# Designing an antibody Fv against A-type ATP synthase subunit F

An exposed isoleucine, sitting on a helix among acidic neighbours, marked the site we will look at on A-type ATP synthase subunit F from Methanococcoides burtonii. Every structure and binding effect here was computed, and none was measured.

The target: MELAVVGSSEFVTGFRLAGIKKIYEAKSDELESVVTKVLKDSDVGIFVIHEDDFNKLPEILRDTLSESVDPTVVTLGGTGESSNLREKIKQSVGVDLWK

The starting antibody: VH: EVQLVESGGGLVQPGGSLRLSCAASGFTFSKHYMNWVRQAPGKGLEWVGEIRKKASGYTTHYAESVKGRFTISRDDSKNSLYLQMNSLKTEDTAVYYCARLVTDFTRTVPLQIYLDPWGQGTTVTVSS VL: DIVMTQTPLSLSVTPGQPASISCKSSQSLTEFQQLLASNWVLQKPGQSPQRLIYEASNRLSGVPDRFSGSGSGTDFTLKISRVEAEDVGVYYCMQLGYPPTFGQGTKLEIK

Predicted complex (target, then binder):
């Protein structure tokens, strides 16, 4: 199973440099289409998206992603979230993507 | 068996009020958005409004033609959807259907979003 | 609002012959919006609407295999390979974005 990352150029660059192969750079107006495409990719087991981009998606799609088990959807957030979000992603993907 | 059964329709004068109910069975009601759709005599289908699920905060949205006059609510403990219609107009005369929004997603079945089932409808006639 | 325009509005078909109904959105659709617009319902005389196609290329379980849907972009098509007497009624396309909208309906009759 592979990890896919969707987001802005700034968001995805660190993942690209860390060797993640399924990088989907998307502007705000492309997010819906790109997310839909990633959900169709059966090789993707972990789907990573920034919390700000996730919140721009239609609510139906957000609900679908939040309840998804395959792929497992990880939203990366800013401050005020669970203090273990970085550790949670590390546990899900097997590497610390922020070091 | 998944079923939706509407009730509460009838004859009412312009300016009056009416409350429709939709009884749901055969599925987990609290996990679905619910919709009201109407059909005026001899006309096509017109969306009236929606109410979202508990996890989405029970938010509601309405067609512009009914906004401010109609209120959608639900009681998940009773598997029931409601439409409160106030300040009724002759153009509100229609058969009113409730319909369940379904979101299906598995790795073997692509994401699918649709209305199923539809109830049998209840008739509202607004006439002097 | 996204307007869904159906053609034809009325269709009279000899039993056993094919039928085709077109639905066109008023604006370009994202891939997700196309998913929301890949919906067809049939309203048989005196009955409530019933779901036929929940995605452009998929059929709801229990729908006869003579029904097929296709489409992408702005154009969506419902085809019936061989029309039967029980197929009479009004066919609606719909899109489930906000606000949800329906096509005007296509009345299918037997000649």
């Amino acid at each position: 199973m592979e990890l896919a990352v969707v987001g802005s150029s700034e968001f995805v660059t660190g993942f690209r440099l860390a060797g993640i192969k399924k990088i989907y750079e998307a502007k705000s107006d492309e997010l819906e289409s790109v997310v839909t495409k990633v959900l169709k990719d059966s090789d993707v087991g972990i789907f990573v998206i920034h919390e700000d981009d996730f919140n721009k998606l239609p609510e139906i799609l957000r609900d679908t992603l939040s309840e998804s088990v395959d792929p497992t959807v990880v939203t990366l957030g800013g401050t005020g979230e669970s203090s273990n979000l970085r550790e949670k992603i590390k546990q899900s993907v097997g590497v610390d993507l922020w070091k | 068996e998944v079923q939706l059964v509407e009730s509460g329709g009838g004859l009412v004068q312009p300016g009056g009020s009416l409350r429709l109910s939709c009884a749901a069975s055969g599925f987990t009601f609290s996990k679905h958005y619910m919709n009201w759709v109407r059909q005026a005599p001899g006309k096509g289908l017109e969306w009236v409004g929606e109410i979202r699920k508990k996890a989405s905060g029970y938010t509601t949205h309405y067609a512009e033609s009914v906004k401010g006059r109609f209120t959608i609510s639900r009681d998940d403990s009773k598997n029931s959807l409601y439409l409160q219609m106030n300040s009724l107009k002759t153009e509100d005369t229609a058969v009113y259907y409730c319909a369940r929004l379904v979101t299906d997603f598995t790795r073997t079945v692509p994401l699918q979003i649709y209305l199923d089932p539809w109830g049998q409808g209840t008739t509202v006639t607004v006439s002097s | 609002d996204i307007v869904m325009t159906q053609t034809p509005l009325s269709l009279s078909v000899t039993p056993g012959q094919p039928a085709s109904i077109s639905c066109k959105s008023s604006q370009s659709l994202t891939e997700f919006q196309q998913l929301l617009a890949s919906n067809w319902v049939l309203q048989k005389p005196g009955q409530s609407p019933q779901r036929l196609i929940y995605e452009a290329s998929n059929r709801l379980s229990g729908v006869p295999d003579r029904f097929s849907g296709s489409g992408s972009g702005t154009d969506f098509t419902l085809k019936i390979s061989r029309v039967e007497a029980e197929d009479v009624g009004v066919y609606y396309c719909m899109q489930l974005g906000y606000p949800p909208t329906f096509g005007q309906g296509t009345k299918l009759e037997i000649k």

Numbering ran sequentially along each chain, with no antibody scheme. That isoleucine was target I60, surrounded by heavy-chain Y33, L101 and I113 and light-chain F32. Nearby, CDR-H2 faced target E59, D63 and E67, CDR-H3 reached L39, D70 and P71, and CDR-L1 lay along the helix from E32 to K40. Each round changed the best design so far, which we will call the incumbent.

Round 1. Heavy-chain T103N/R107M came with light-chain E31Q. The threonine had touched target T64, the glutamate had paired with K40, and the arginine had bridged to D70 while hydrogen bonding to nearby backbone. Predicted affinity was far lower. The complex could not be modelled reliably, so blaming the removal of the charged partners was only an inference.

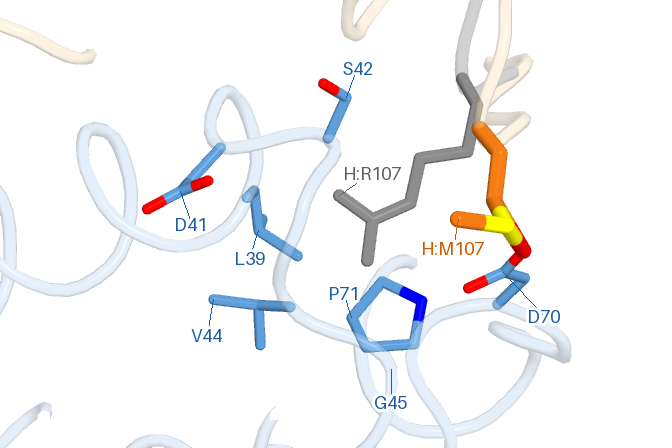
Heavy-chain R107M is shown near target L39, D41, V44 and D70, with the old side chain gray, the new one orange and target residues blue. Each close-up shows one of several predicted models, with close polar atoms joined by dashes; some don't hold up in repeat predictions, and the text doesn't count them.

Round 2. In heavy-chain K53R/S56N/L111F, the old lysine had touched target D63 and paired with E67, the serine had hydrogen bonded to D63, and the leucine had grazed L39, L61 and T64. Predicted affinity was higher, and this became the incumbent. R53 formed salt bridges with both D63 and E67, N56 bonded to E59 and D63, and F111 settled against the patch that leucine had hardly reached. Fuller pairing and fuller packing could each have helped.

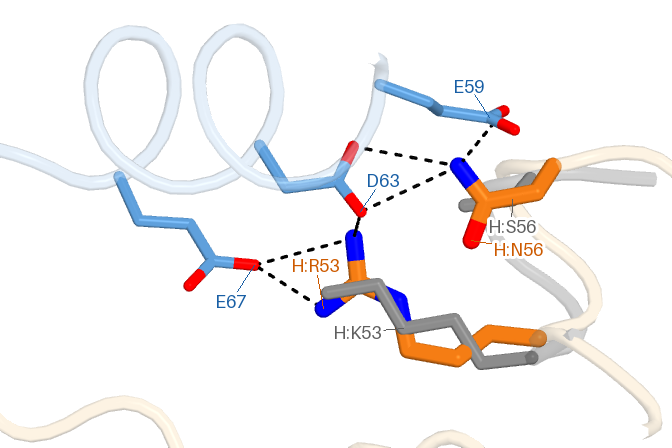
Heavy-chain K53R/S56N is shown with target E59, D63 and E67.

Round 3. Heavy-chain F105N and light-chain T30Y replaced a ring lying on target L39, T64 and P71 and a hydrogen-bond partner of E32. The pair gave lower predicted affinity. N105 kept T64 and bonded to S68, Y30 found no lasting contact, and heavy-chain R107 lost part of its hold on the target backbone. Either change could have been responsible.

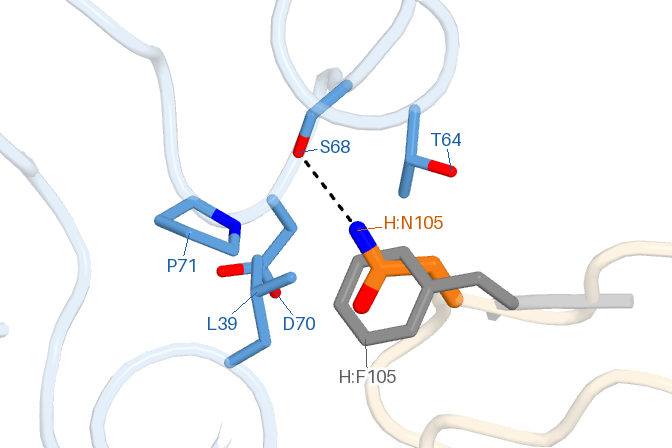
Heavy-chain F105N appears beside target L39, T64, S68 and P71.

Round 4. Heavy-chain R107K was combined with light-chain T30N. The arginine had engaged target S42, D70, P71 and the backbone of L39, D41 and V44, while the threonine had bonded to E32. Predicted affinity came out far higher, and both changes were carried forward. K107 held only D70, whereas N30 kept the E32 bond and added contact with S33. A better fit on that helix was plausible, though this round could not divide the credit.

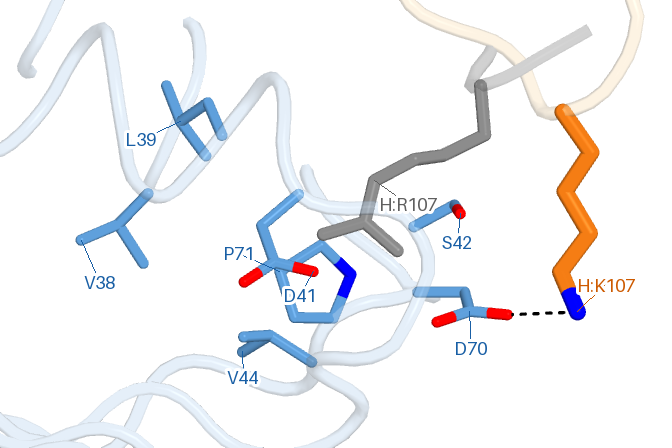
Heavy-chain R107K is drawn with target D41, S42, D70 and P71.

Round 5. Light-chain S38R changed a CDR-L1 serine with no regular target contact. Predicted affinity was about the same, so the incumbent stayed. The arginine came near the like charge of target K40, apparently at little net cost.

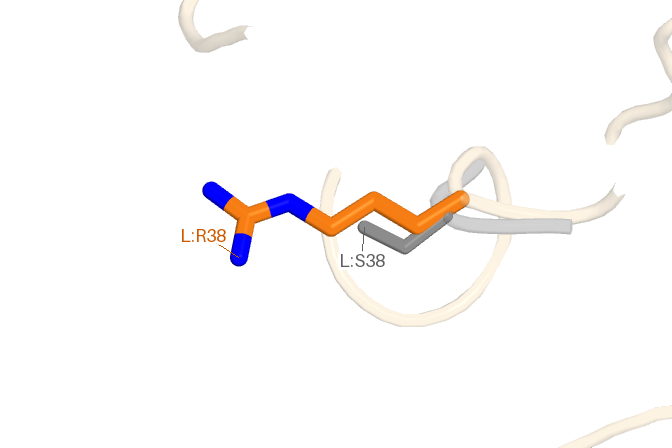
Light-chain S38R is shown with no target residue close enough to draw.

Round 6. Next came heavy-chain F105L with light-chain N30S/E31D. The phenylalanine had covered target L39, T64 and P71, and the asparagine E32 and S33. The glutamate had lain along S33, T36 and K37 and paired with K40. Predicted affinity was lower. L105 retained only L39, S30 only E32 and D31 only S33, and heavy-chain K107 lost its bridge to D70. Aspartate was perhaps too short to reach K40, one of several possible costs.

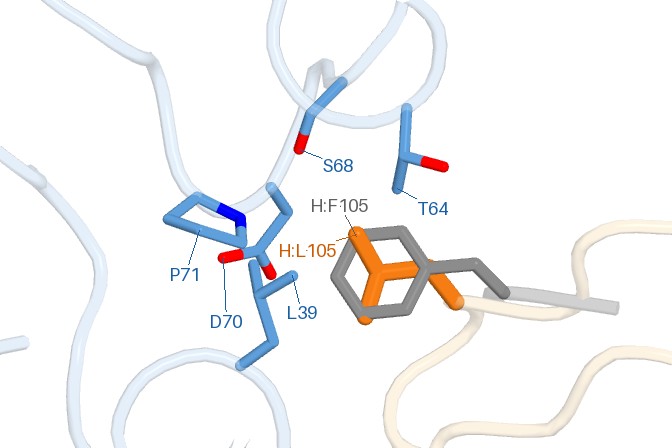
Heavy-chain F105L appears with target L39, T64 and P71.

Round 7. Heavy-chain F105N, now alone, removed the ring from target L39, T64 and P71. This left predicted affinity essentially unchanged, and the incumbent stood. N105 touched T64 and bonded to S68, while light-chain L35 picked up T36 and K40, possibly compensating. That pointed to light-chain T30Y as the likelier liability in round 3.

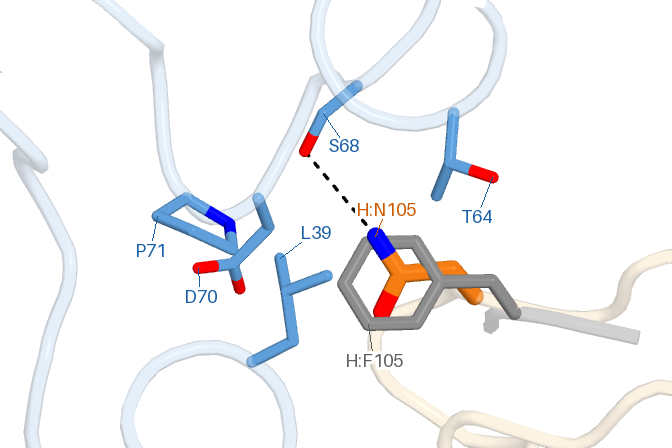
Target L39, T64, S68 and P71 are drawn around heavy-chain F105N.

Round 8. Heavy-chain I113V and light-chain E31S shortened a neighbour of target I60 and the salt-bridge partner of K40. Predicted affinity was much lower. V113 scarcely reached I60, and S31 bonded to S33 but gave up T36, K37 and K40. Looser hydrophobic packing and the missing charge pair may both have mattered.

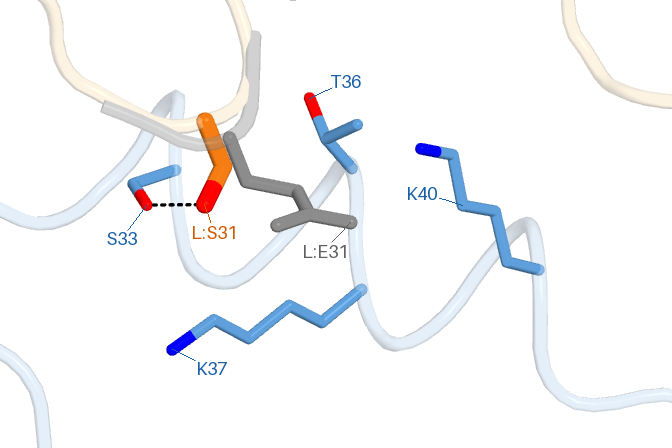
Light-chain E31S is shown with target S33, T36, K37 and K40.

Round 9. Heavy-chain N56S/Y58G/F105L replaced an asparagine bonded to target E59 and D63, a tyrosine with no stable contact, and the ring on L39, T64 and P71. Predicted affinity hardly moved, and the changes were not kept. S56 held only D63 and L105 only L39, but heavy-chain Y33 gained bonds to the backbone of E59 and I60, which may have offset those losses.

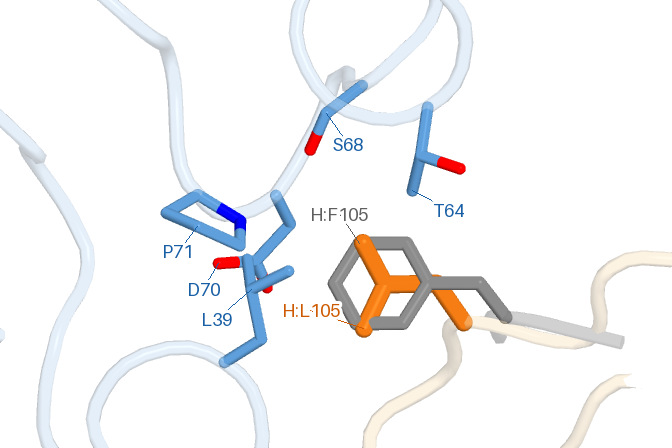
Heavy-chain F105L is drawn beside target L39, T64 and P71.

Round 10. Heavy-chain L101V trimmed a CDR-H3 leucine that rested on target I60. The result was slightly lower predicted affinity. Valine only brushed I60, and light-chain F32 lost touch with it too, suggesting that leucine's extra reach helped enclose it.

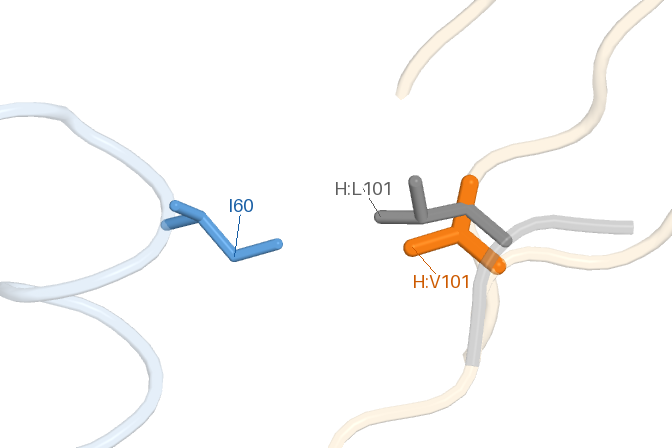
Heavy-chain L101V is shown next to target I60.

Round 11. Heavy-chain N56H and light-chain N30H replaced one amide facing target E59 and D63 and another facing E32 and S33. Predicted affinity was far lower. Yet H56 kept the same partners, and H30 bonded to both E32 and S33. Light-chain E31 lost its backbone bond to S33, but the contacts did not explain so large a drop.

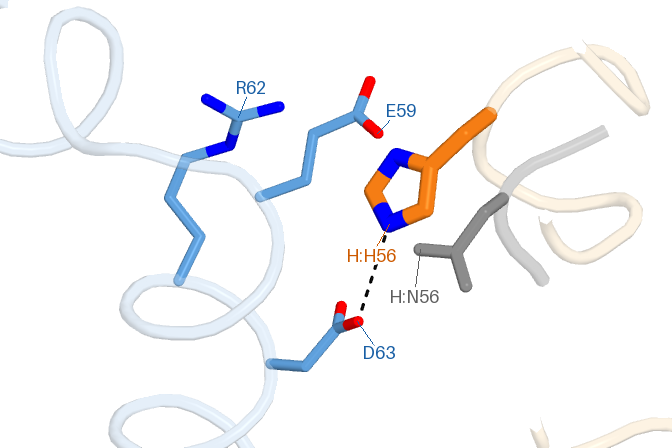
Heavy-chain N56H appears with target E59, R62 and D63.

Round 12. Heavy-chain F105Q/K107H accompanied light-chain F32M. The heavy-chain pair had contacted target L39, T64, P71 and D70, and the light-chain ring had spanned E32, P58, I60 and L61. Together they gave much lower predicted affinity. Q105 bonded to the L39 backbone, H107 traded the D70 salt bridge for a hydrogen bond, and M32 gained T36 but left P58 and I60. Losing the light-chain ring was a plausible cause, though not an isolated one.

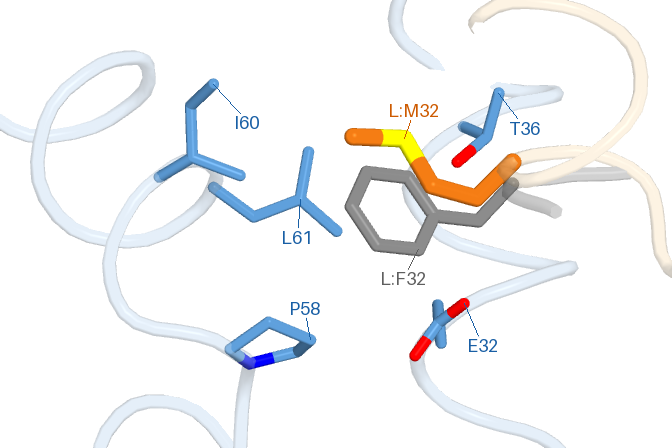
Light-chain F32M is drawn with target E32, T36, P58, I60 and L61.

Round 13. Light-chain N30Y, by itself, replaced the asparagine on target E32 and S33. Predicted affinity was far lower, and no dependable model of the complex emerged. Taken with rounds 3 and 11, this suggested that a ring fitted poorly at this position.

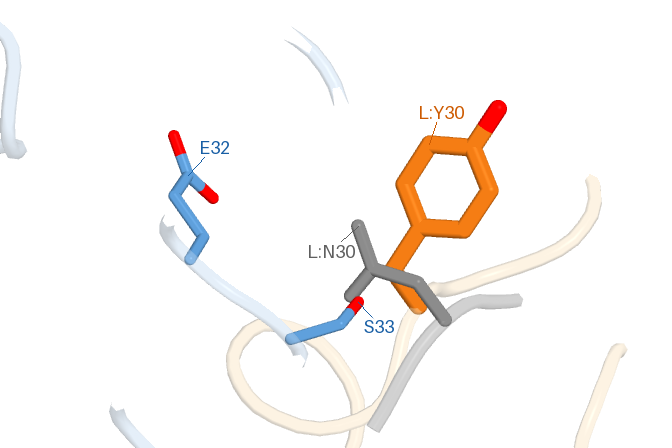
Light-chain N30Y is shown with target E32 and S33.

Round 14. Heavy-chain K107R restored arginine where lysine had paired with target D70. Predicted affinity was slightly higher, making this the incumbent. R107 kept the bridge, touched S42 and P71, and bonded to the backbone of S42 and V44, although light-chain F32 slipped off I60. The guanidinium's additional hydrogen-bond donors probably helped. By inference, light-chain T30N had supplied the gain in round 4.

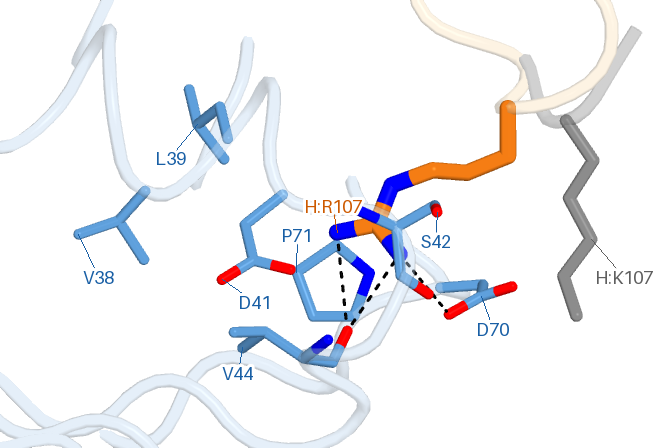
Heavy-chain K107R appears among target S42, V44, D70 and P71.

Round 15. Heavy-chain T59L/F105N/R107S changed a threonine skimming target E59, the ring on L39, T64 and P71, and the arginine at D70. Predicted affinity stayed about level, and the incumbent remained. L59 still skimmed E59, N105 kept only T64, and S107 hardly met D70. New packing by heavy-chain T103 and F111 and light-chain F32 may have compensated. Despite its many contacts, this stretch of CDR-H3 seemed replaceable.

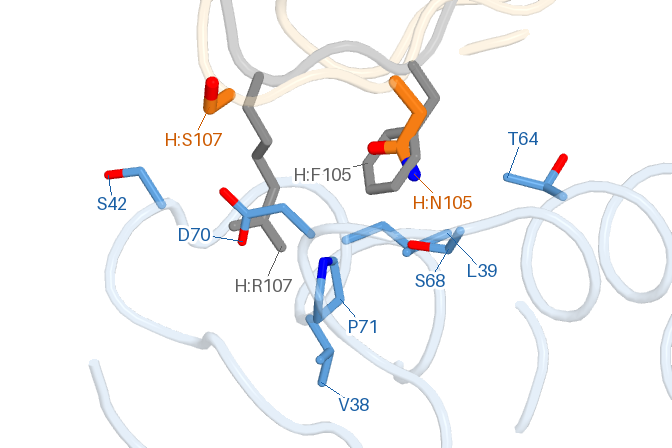
Heavy-chain F105N/R107S is shown with target L39, T64, D70 and P71.

Round 16. Heavy-chain N56H was paired with light-chain F32N. The old asparagine had bonded to target E59 and D63, and the ring had rested on E32, P58 and L61. Predicted affinity was much lower, and the antibody could not be placed with confidence. A small polar residue probably suited that largely hydrophobic patch badly, but the histidine, also present in round 11, remained a suspect.

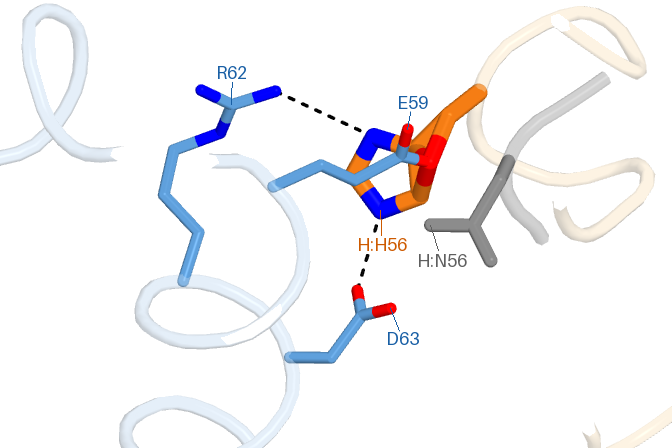
Target E59, R62 and D63 are drawn beside heavy-chain N56H.

Round 17. Heavy-chain R53Y and light-chain Q33K replaced the arginine bridging target D63 and E67 and a glutamine at the fringe of E32. Predicted affinity was far lower. The modelled arrangement was too uncertain to read, though removing a positive charge from the acidic helix was a reasonable explanation.

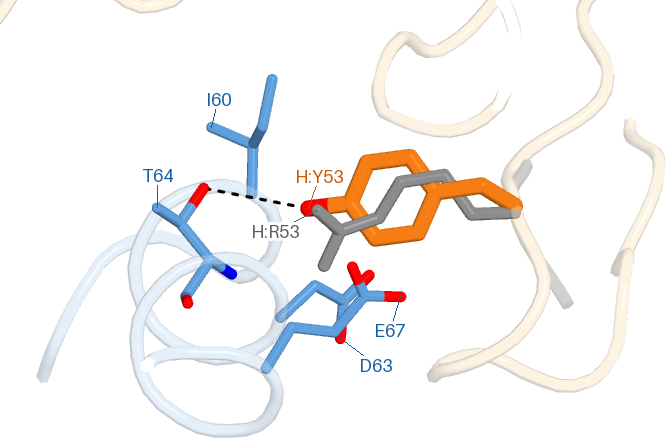
Heavy-chain R53Y is shown near target I60, D63, T64 and E67, with the old binder laid onto the new pose.

The best design overall came from round 14, with far higher predicted affinity than the start and a confidently modelled interface. It carried heavy-chain K53R/S56N/L111F and light-chain T30N.

Its sequence: VH: EVQLVESGGGLVQPGGSLRLSCAASGFTFSKHYMNWVRQAPGKGLEWVGEIRRKANGYTTHYAESVKGRFTISRDDSKNSLYLQMNSLKTEDTAVYYCARLVTDFTRTVPFQIYLDPWGQGTTVTVSS VL: DIVMTQTPLSLSVTPGQPASISCKSSQSLNEFQQLLASNWVLQKPGQSPQRLIYEASNRLSGVPDRFSGSGSGTDFTLKISRVEAEDVGVYYCMQLGYPPTFGQGTKLEIK

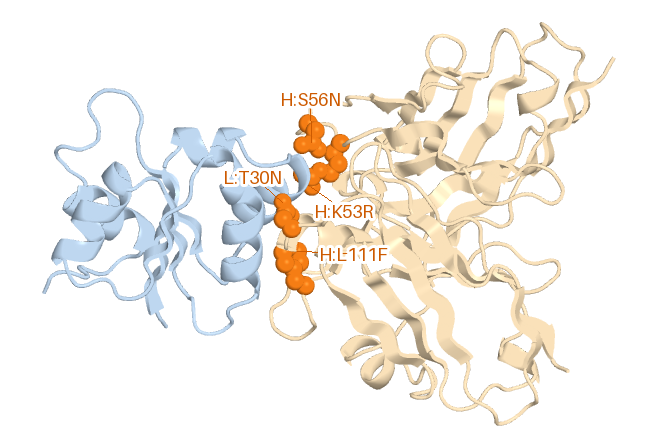
The whole final complex is shown with the target pale blue, the binder pale orange and side chains that differ from the start as orange spheres.

So what did this target want? The predictions favored substantial hydrophobic side chains around target I60, L61 and L39: heavy-chain L101, F111 and I113 and light-chain F32, alongside the unvaried heavy-chain Y33. Against acidic E59, D63 and E67, they favored positive charge and hydrogen-bond donors, with heavy-chain R53 and N56 joining R52. Along the target's E32 to K40 helix, they favored a compact amide at light-chain 30 and a glutamate, long enough to reach K40, at light-chain 31. Heavy-chain 105 and 107 were more forgiving, with arginine slightly preferred to lysine at 107.

The clearest thing to avoid was tyrosine at light-chain 30, while valine at heavy-chain 101 carried a small predicted cost. The predictions also disfavored designs that replaced light-chain E31 or F32, shortened heavy-chain I113, or put tyrosine at heavy-chain 53 or histidine at 56, although those changes were only seen in combinations.